Researcher: The target is an ATP-binding protein from Pseudomonadota: MGMSRDTLMKYLTEAFPDAEITLTDLAGDDNHWQAEIVSTAFAGVPRVRQHQMVYDALKGDMGGVLHALALKTRAP

The starting antibody Fv, numbered sequentially along each chain, is: VH: EVQLVQSGAEVKKPGESLKISCKGSGYNFAYHFIGWVRQMPGKGLEWMGDIFPRFGYIYYSEKFKVQVTISADKSISTAYLQWSSLKASDTAMYYCARGSGPDSNQKDYWGQGTLVTVSS VL: DIVMTQTPLSLSVTPGQPASISCRSSQSLLFSDGINLLHWYLQKPGQSPQLLIYEASNRFEGVPDRFSGSGSGTDFTLKISRVEAEDVGVYYCMQTIAFSFTFGQGTKVEIK

Here is the predicted structure of the unmutated complex.
């Protein structure tokens, strides 16, 4: 079992309190996630830097799981 | 029209402090990274670091992280590069350059450069 | 840091002839969105660098169509179909995929 939906949502909401966050279970196994994050924190920020901000927010709990998390980031 | 205008050439002695500036106009300054690039005499280009003025996000090259401070004042559309104690090896041309925004952060517009000469 | 290696380091070209510059990276520059984060610059004598090609193959505004870029992953090429006198200077590739951006060492293009 990777990171639960509730735990992942908690970390992301703490880091991006104004964000609209959609989590999708890519494999139907509660273990492979896509996070779509729409936040004003990303306005004007290049996509690579946006992804770096998200990984930083996950505080290393995503070390072995980071390759199982797909990101879609954008500004509103 | 996008313009980046840098402060003038500097002649300094080792141990002195220095702060050079880069003023952006013709675009929304706060929403683009401003990067600093060093070119030592007769040498190639070296990226030193970037700042995103809206939120103050700063990324440093490891080589330069403890040697310079990058800052910005978005209220006057100006980015800065500063040294607390210059060395002769800091003699170089310094460019500021604007990142392309949400694309790939390529440096699309460049300042004219600031020549810094540090000698005894 | 990602090492960017350009070849050749110097190129002497007869006016009107083609020129080709290679840039190879120590790591892939292909981001997860399918875009290569590799850019080409020209620094003419006594001038600031100017952007020519971004994201491997897109010409920046105002850049003549004799300039083209290609490649993916770790191997990239800048081509000038017919070199003109105004094209002299030093050409640099740069990557923006890593935390630290790095340039190639430069390719000096001269007219002979």
């Amino acid at each position: 079992m990777g990171m639960s939906r509730d735990t992942l949502m908690k970390y992301l909401t703490e880091a991006f309190p104004d964000a609209e966050i959609t989590l999708t279970d890519l494999a139907g196994d509660d273990n492979h996630w896509q996070a779509e994050i729409v936040s004003t924190a990303f306005a004007g920020v290049p996509r690579v830097r946006q992804h770096q901000m998200v990984y930083d927010a996950l505080k290393g709990d995503m070390g072995g799981v980071l390759h199982a998390l797909a990101l879609k980031t954008r500004a509103p | 029209e996008v313009q980046l205008v840098q402060s003038g050439a500097e002649v300094k002695k080792p141990g002195e402090s220095l702060k050079i500036s880069c003023k952006g106009s013709g675009y929304n300054f706060a929403y683009h990274f401003i990067g600093w690039v060093r070119q030592m005499p007769g040498k190639g280009l070296e990226w030193m670091g970037d700042i995103f003025p809206r939120f103050g996000y700063i990324y440093y090259s490891e080589k330069f992280k403890v040697q310079v401070t990058i800052s910005a004042d978005k209220s006057i559309s100006t980015a800065y590069l500063q040294w607390s104690s210059l060395k002769a090896s800091d003699t170089a041309m310094y460019y500021c350059a604007r990142g392309s925004g949400p694309d790939s952060n390529q440096k699309d517009y460049w300042g004219q450069g600031t020549l810094v000469t540090v000698s005894s | 840091d990602i090492v960017m290696t350009q070849t050749p380091l110097s190129l002497s070209v007869t006016p009107g002839q083609p020129a080709s510059i290679s840039c190879r990276s120590s790591q892939s520059l292909l981001f997860s969105d399918g875009i290569n984060l590799l850019h080409w610059y020209l620094q003419k004598p006594g001038q600031s660098p100017q952007l020519l090609i971004y994201e491997a193959s897109n010409r920046f505004e105002g850049v003549p169509d004799r300039f083209s870029g290609s490649g993916s992953g770790t191997d990239f090429t800048l081509k000038i179909s017919r070199v003109e006198a105004e094209d002299v200077g030093v050409y640099y590739c740069m990557q923006t995929i890593a935390f630290s951006f790095t340039f190639g060492q430069g390719t000096k293009v001269e007219i002979k």

Modeller: All structures and binding changes here come from computation, not measurement.

Researcher: Does the design with light-chain p.Phe31Leu and p.Ser32Lys lose affinity?

Modeller: Yes, a loss is predicted. Phe31 originally rests against target Arg47, Val48 and His51, while Ser32 grazes His51. The variant cannot be placed reliably, so the cause is uncertain. The start remains the current lead.

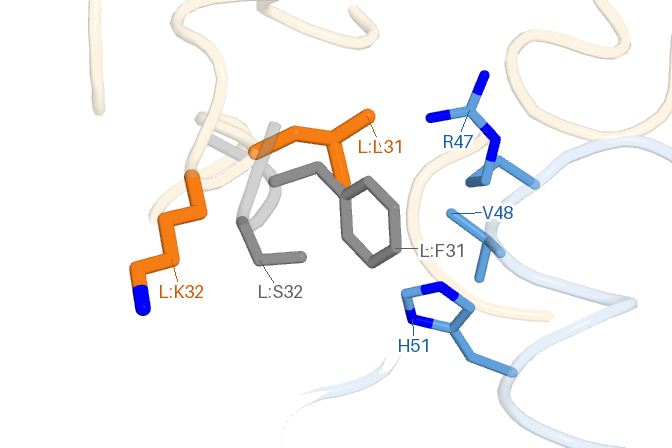
Light-chain p.Phe31Leu and p.Ser32Lys on the earlier pose, with old side chains gray, new ones orange, and target Arg47, Val48 and His51 blue. These views use one predicted model apiece and draw its polar contacts as dashes; some don't hold up in repeat predictions, and the text doesn't count them.

Researcher: Heavy-chain p.Phe33Tyr with light-chain p.Phe99Glu: gain, loss or wash?

Modeller: A predicted wash, so neither is kept. Tyr33 trades packing against target Pro46 and Arg49 for hydrogen bonds to the Gly44 and Val45 backbone. Glu99 replaces a backbone hydrogen bond to target Arg49 with a salt bridge. The pose shifts, and losses elsewhere may offset the gains.

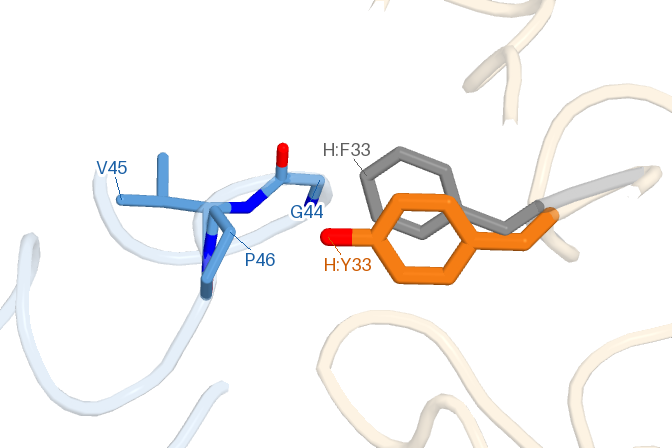
Heavy-chain p.Phe33Tyr in the new pose, with target Gly44, Val45 and Pro46.

Researcher: Does heavy-chain p.Tyr59Leu with light-chain p.Ile97Met bind more tightly or more loosely?

Modeller: More loosely, by prediction. Tyr59 lies against target Arg49, and Ile97 skims Val48 and Gln52. Losing a ring beside arginine may hurt, but no dependable structure supports that inference.

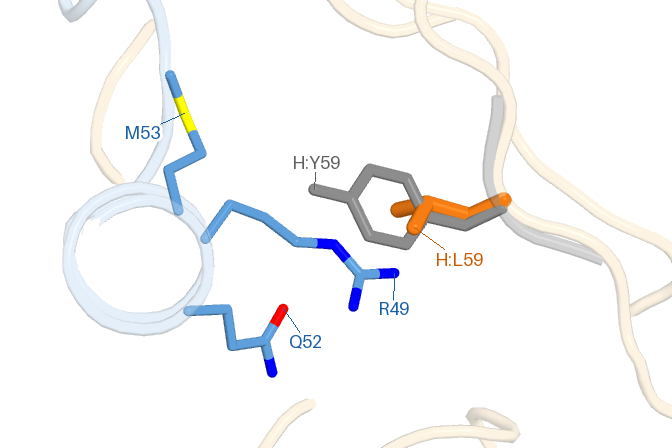
Heavy-chain p.Tyr59Leu on the earlier pose, with target Arg49, Gln52 and Met53.

Researcher: Is heavy-chain p.Tyr57Val with light-chain p.Phe31Tyr an upgrade?

Modeller: No, a predicted downgrade. Valine shortens the side chain meeting target Met53, while tyrosine adds a hydroxyl near Arg47, Val48 and His51. The new contacts are uncertain, and either substitution could be responsible.

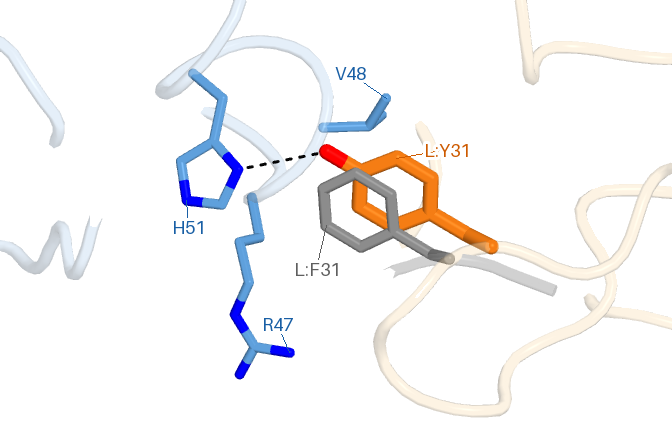
Light-chain p.Phe31Tyr with target Arg47, Val48 and His51.

Researcher: Is the light-chain p.Phe99Lys design a stronger or weaker binder?

Modeller: Much stronger in the prediction, and it becomes the current lead. Lysine keeps the backbone hydrogen bond to target Arg49, lays its long side chain against Gln52 and forms a salt bridge with Asp56. Heavy-chain Asp50 also pairs with target Arg49. Matching charges probably explains much of the gain.

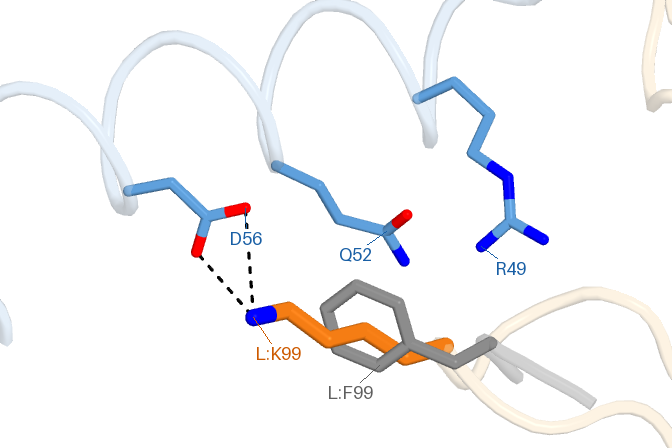
Light-chain p.Phe99Lys with target Arg49, Gln52 and Asp56.

Researcher: How do heavy-chain p.Arg54His and p.Tyr57Phe affect the favourability of binding?

Modeller: It is computed to fall. Arg54 hydrogen-bonds to the backbone of target Thr40, whereas the shorter histidine finds no lasting contact. Phe57 still meets target Met53, though its missing hydroxyl could also matter.

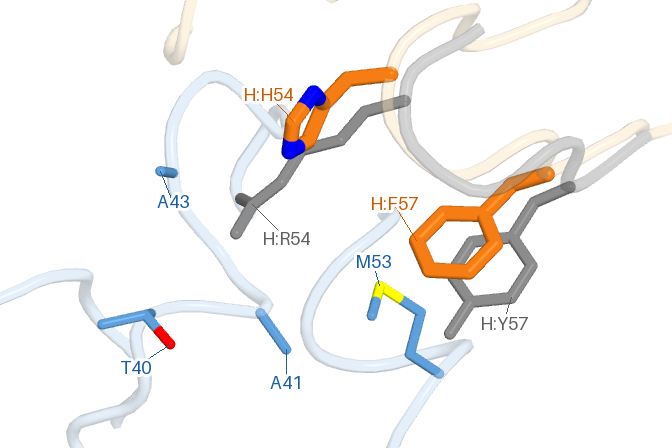
Heavy-chain p.Arg54His and p.Tyr57Phe with target Thr40, Ala41, Ala43 and Met53.

Researcher: Do heavy-chain p.Phe52Leu and p.Pro102Arg cost affinity?

Modeller: Yes, predicted affinity drops. Phe52 covers target Gly44 and Val45, which leucine only brushes. Position 102 makes marginal contact either way. Heavy-chain Asp103 gains bonds to target Arg47 and Val48, apparently too little to compensate.

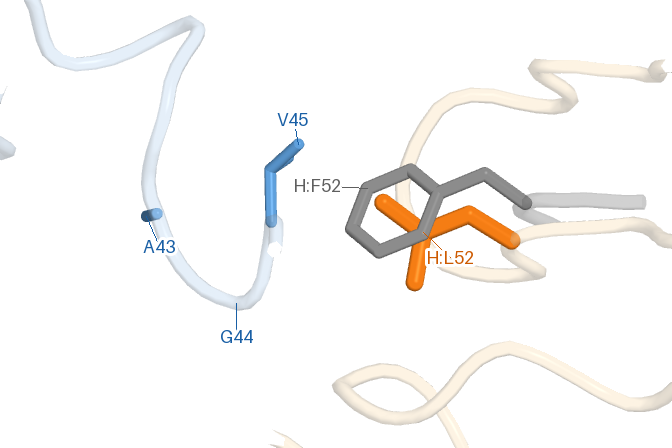
Heavy-chain p.Phe52Leu with target Ala43, Gly44 and Val45.

Researcher: Quick check on heavy-chain p.Phe52Lys: gain, loss or wash?

Modeller: A large predicted loss, with no trustworthy placement. A flexible, charged side chain is probably a poor replacement for a flat ring against target Gly44 and Val45.

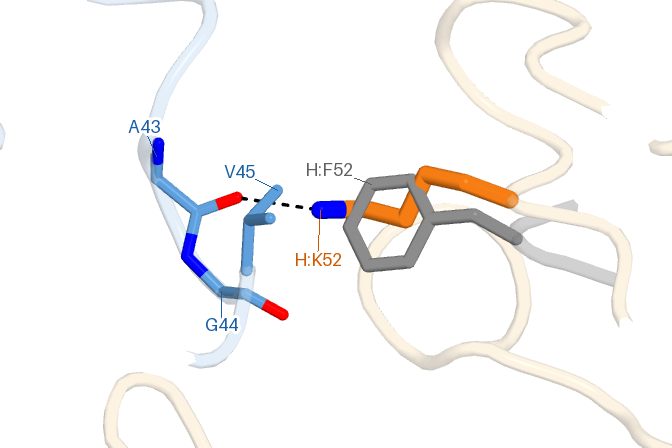
Heavy-chain p.Phe52Lys with target Ala43, Gly44 and Val45.

Researcher: Does light-chain p.Ala98Gly tighten or loosen binding?

Modeller: Neither, by prediction, so alanine stays. Ala98 grazes target Arg49 and Gln52. Glycine makes a backbone hydrogen bond to Gln52, but heavy-chain Asp50 loses its salt bridge to Arg49, perhaps cancelling the benefit.

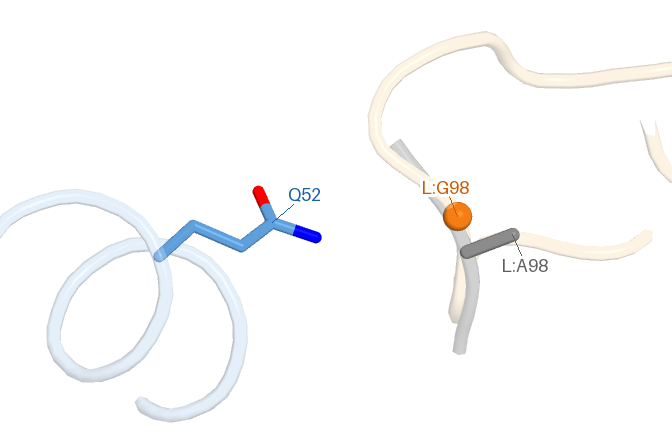
Light-chain p.Ala98Gly with target Gln52.

Researcher: Is heavy-chain p.Phe55Tyr an upgrade over the current lead?

Modeller: No, it is modelled as a sideways move and is not kept. The ring still meets target Ala41, and a hydrogen bond to the Thr40 backbone appears. That may merely repay the cost of stripping water from the hydroxyl.

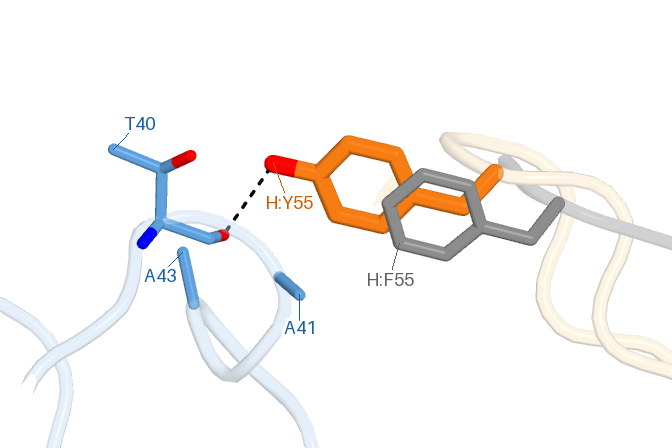
Heavy-chain p.Phe55Tyr with target Thr40, Ala41 and Ala43.

Researcher: Is heavy-chain p.Phe52Tyr with light-chain p.Phe31Thr stronger or weaker?

Modeller: Far weaker, the prediction says. The ring over target Gly44 and Val45 gains a hydroxyl, and the ring against Arg47, Val48 and His51 disappears. The resulting arrangement is unresolved, and the effects cannot be separated.

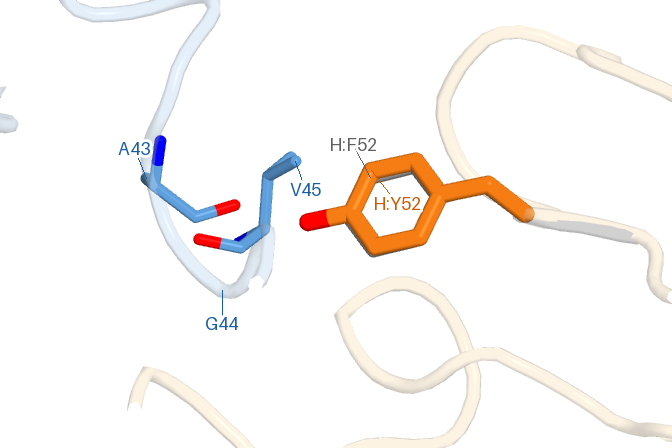
Heavy-chain p.Phe52Tyr on the earlier pose, with target Ala43, Gly44 and Val45.

Researcher: What does light-chain p.Thr96Trp do to the favourability of binding?

Modeller: It falls sharply in the prediction. Threonine only just reaches target Val48. Bulky tryptophan may not fit there, though without a credible pose that remains a guess.

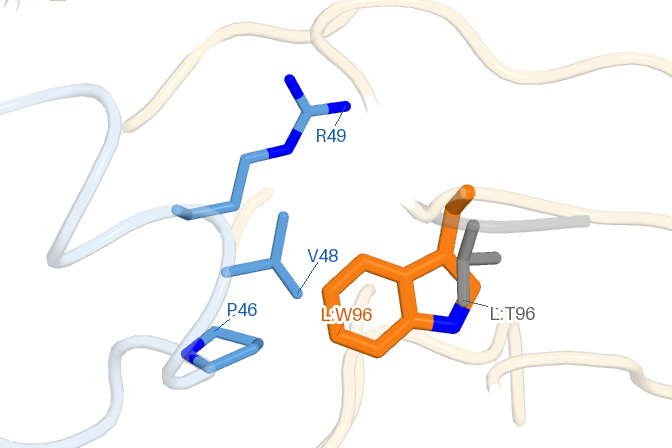
Light-chain p.Thr96Trp with target Pro46, Val48 and Arg49.

Researcher: Does heavy-chain p.Pro102Gly with light-chain p.Phe101Asn lose affinity?

Modeller: No, it gains predicted affinity and becomes the current lead. Where proline only skims the target, Gly102 forms a backbone-to-backbone hydrogen bond with Arg47, and heavy-chain Asp103 adds a salt bridge to that arginine. Glycine's flexibility plausibly helps. Asn101 gives up most of phenylalanine's contact with target Arg49, but neither substitution is tested alone.

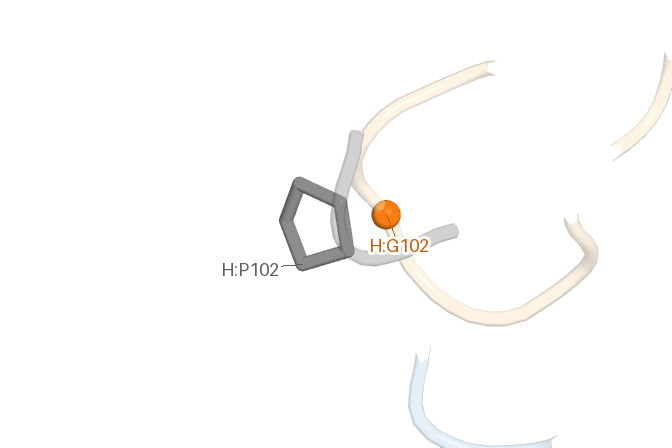
Heavy-chain p.Pro102Gly, with the old binder laid onto the new pose.

Researcher: Light-chain p.Phe31Gln: gain, loss or wash?

Modeller: A large computed loss. Glutamine keeps contact with target Arg47 but loses Val48 and His51. This lone substitution suggests that the patch needs a broad, nonpolar face.

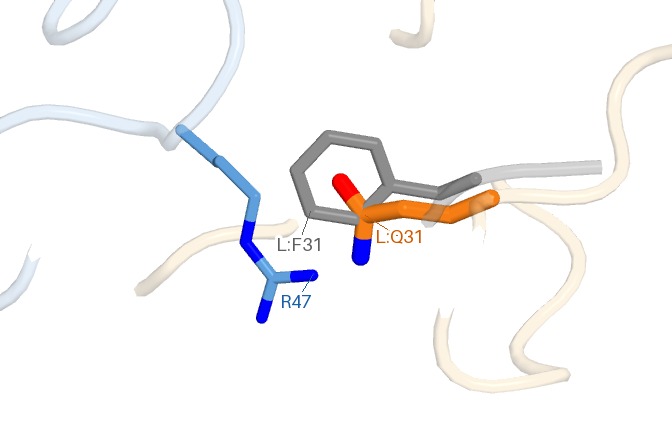
Light-chain p.Phe31Gln in the new pose, with target Arg47.

Researcher: Do light-chain p.Ile97Trp and p.Lys99Phe make binding tighter or looser?

Modeller: Looser, as modelled. Both positions keep their backbone hydrogen bonds, to target Gln52 and Arg49 respectively, but phenylalanine cannot form the Asp56 salt bridge. That fits lysine's earlier advantage, although tryptophan may contribute.

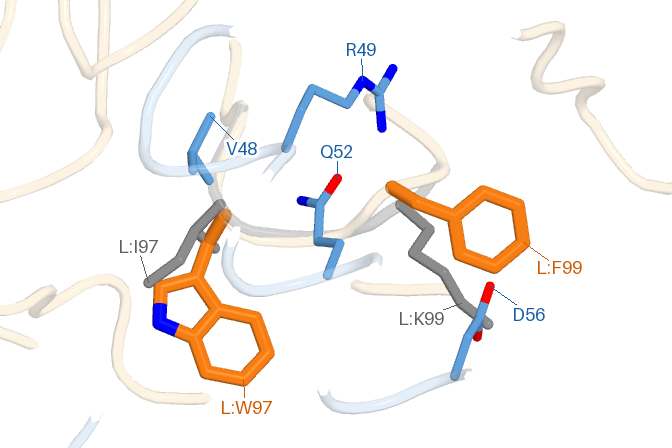
Light-chain p.Ile97Trp and p.Lys99Phe with target Val48, Arg49, Gln52 and Asp56.

Researcher: Is heavy-chain p.Phe55Asn with light-chain p.Phe31Gln an upgrade?

Modeller: No, a steep predicted downgrade. Asn55 exchanges contact with target Ala43 for a hydrogen bond to the Ala41 backbone, and heavy-chain Arg54 gains bonds nearby. Gln31, however, retains only faint contact with target Val48. Its earlier result suggests it could account for the drop.

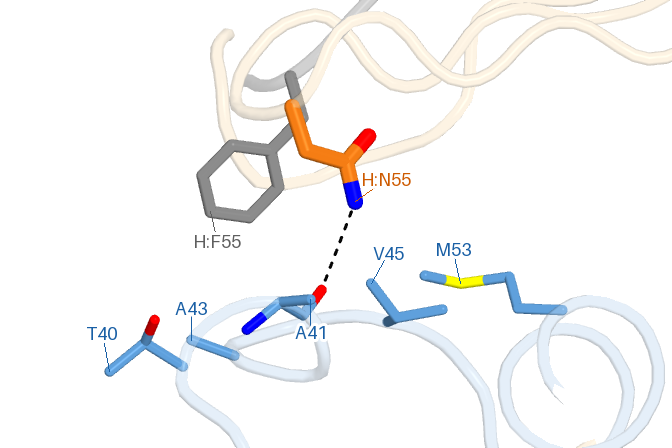
Heavy-chain p.Phe55Asn with target Thr40, Ala41, Ala43, Val45 and Met53.

Researcher: Is heavy-chain p.Phe55Leu with light-chain p.Ser32Val stronger or weaker?

Modeller: Stronger by prediction, and both are kept. Val32 settles against target His51, which serine only grazes. Leu55 gives up packing against target Ala43, while heavy-chain Arg54 gains hydrogen bonds to the Thr40, Ala41 and Ala43 backbone, perhaps because it has more room. Some contacts elsewhere disappear, and either substitution could drive the gain.

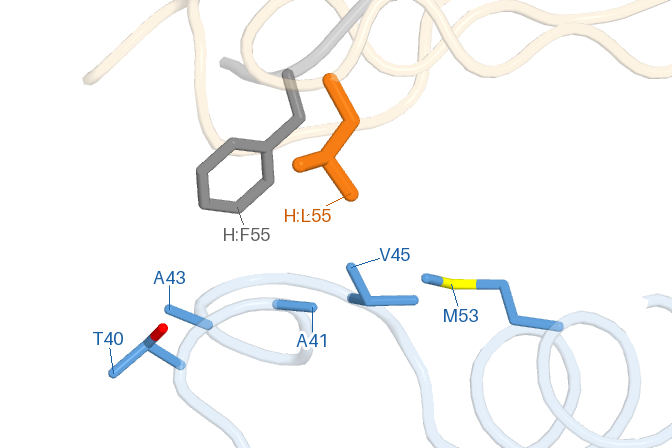
Heavy-chain p.Phe55Leu with target Thr40, Ala41, Ala43, Val45 and Met53.

Researcher: Which design ranks best overall?

Modeller: The one carrying heavy-chain p.Phe55Leu and p.Pro102Gly with light-chain p.Ser32Val, p.Phe99Lys and p.Phe101Asn. It is predicted to bind far better than the start, with a confidently modelled interface: VH: EVQLVQSGAEVKKPGESLKISCKGSGYNFAYHFIGWVRQMPGKGLEWMGDIFPRLGYIYYSEKFKVQVTISADKSISTAYLQWSSLKASDTAMYYCARGSGGDSNQKDYWGQGTLVTVSS VL: DIVMTQTPLSLSVTPGQPASISCRSSQSLLFVDGINLLHWYLQKPGQSPQLLIYEASNRFEGVPDRFSGSGSGTDFTLKISRVEAEDVGVYYCMQTIAKSNTFGQGTKVEIK

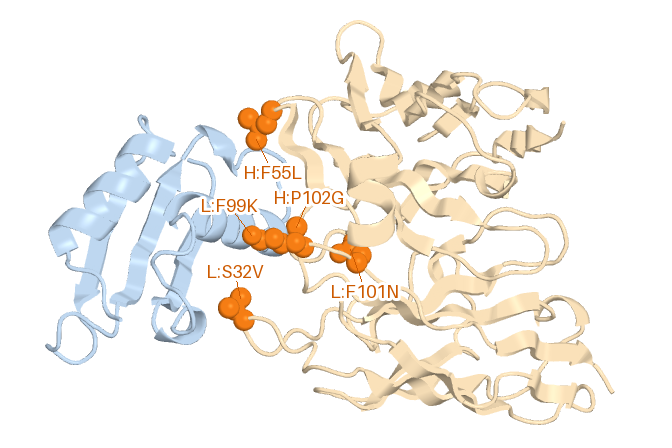
The final complex, with the target pale blue, the binder pale orange and side chains that differ from the start as orange spheres.

Researcher: What does this target want from a binder?

Modeller: The predictions favour complementary charges, most clearly light-chain Lys99 opposite target Asp56. In the modelled interface, heavy-chain Asp50 also pairs with target Arg49, and heavy-chain Asp103 and light-chain Asp33 with Arg47.

They favour phenylalanine at light-chain 31, against target Arg47, Val48 and His51, and at heavy-chain 52, over Gly44 and Val45. Heavy-chain Tyr57 and Tyr59 cover target Met53 and Arg49 respectively, and both hydrogen-bond to Asp56. Paired substitutions give more tentative support to a long hydrogen-bond donor at heavy-chain 54, leucine at heavy-chain 55, glycine at heavy-chain 102 and a small nonpolar residue at light-chain 32.

They argue against replacing those two phenylalanines, putting tryptophan's bulk at light-chain 96, or assuming that an extra hydrogen bond will improve binding.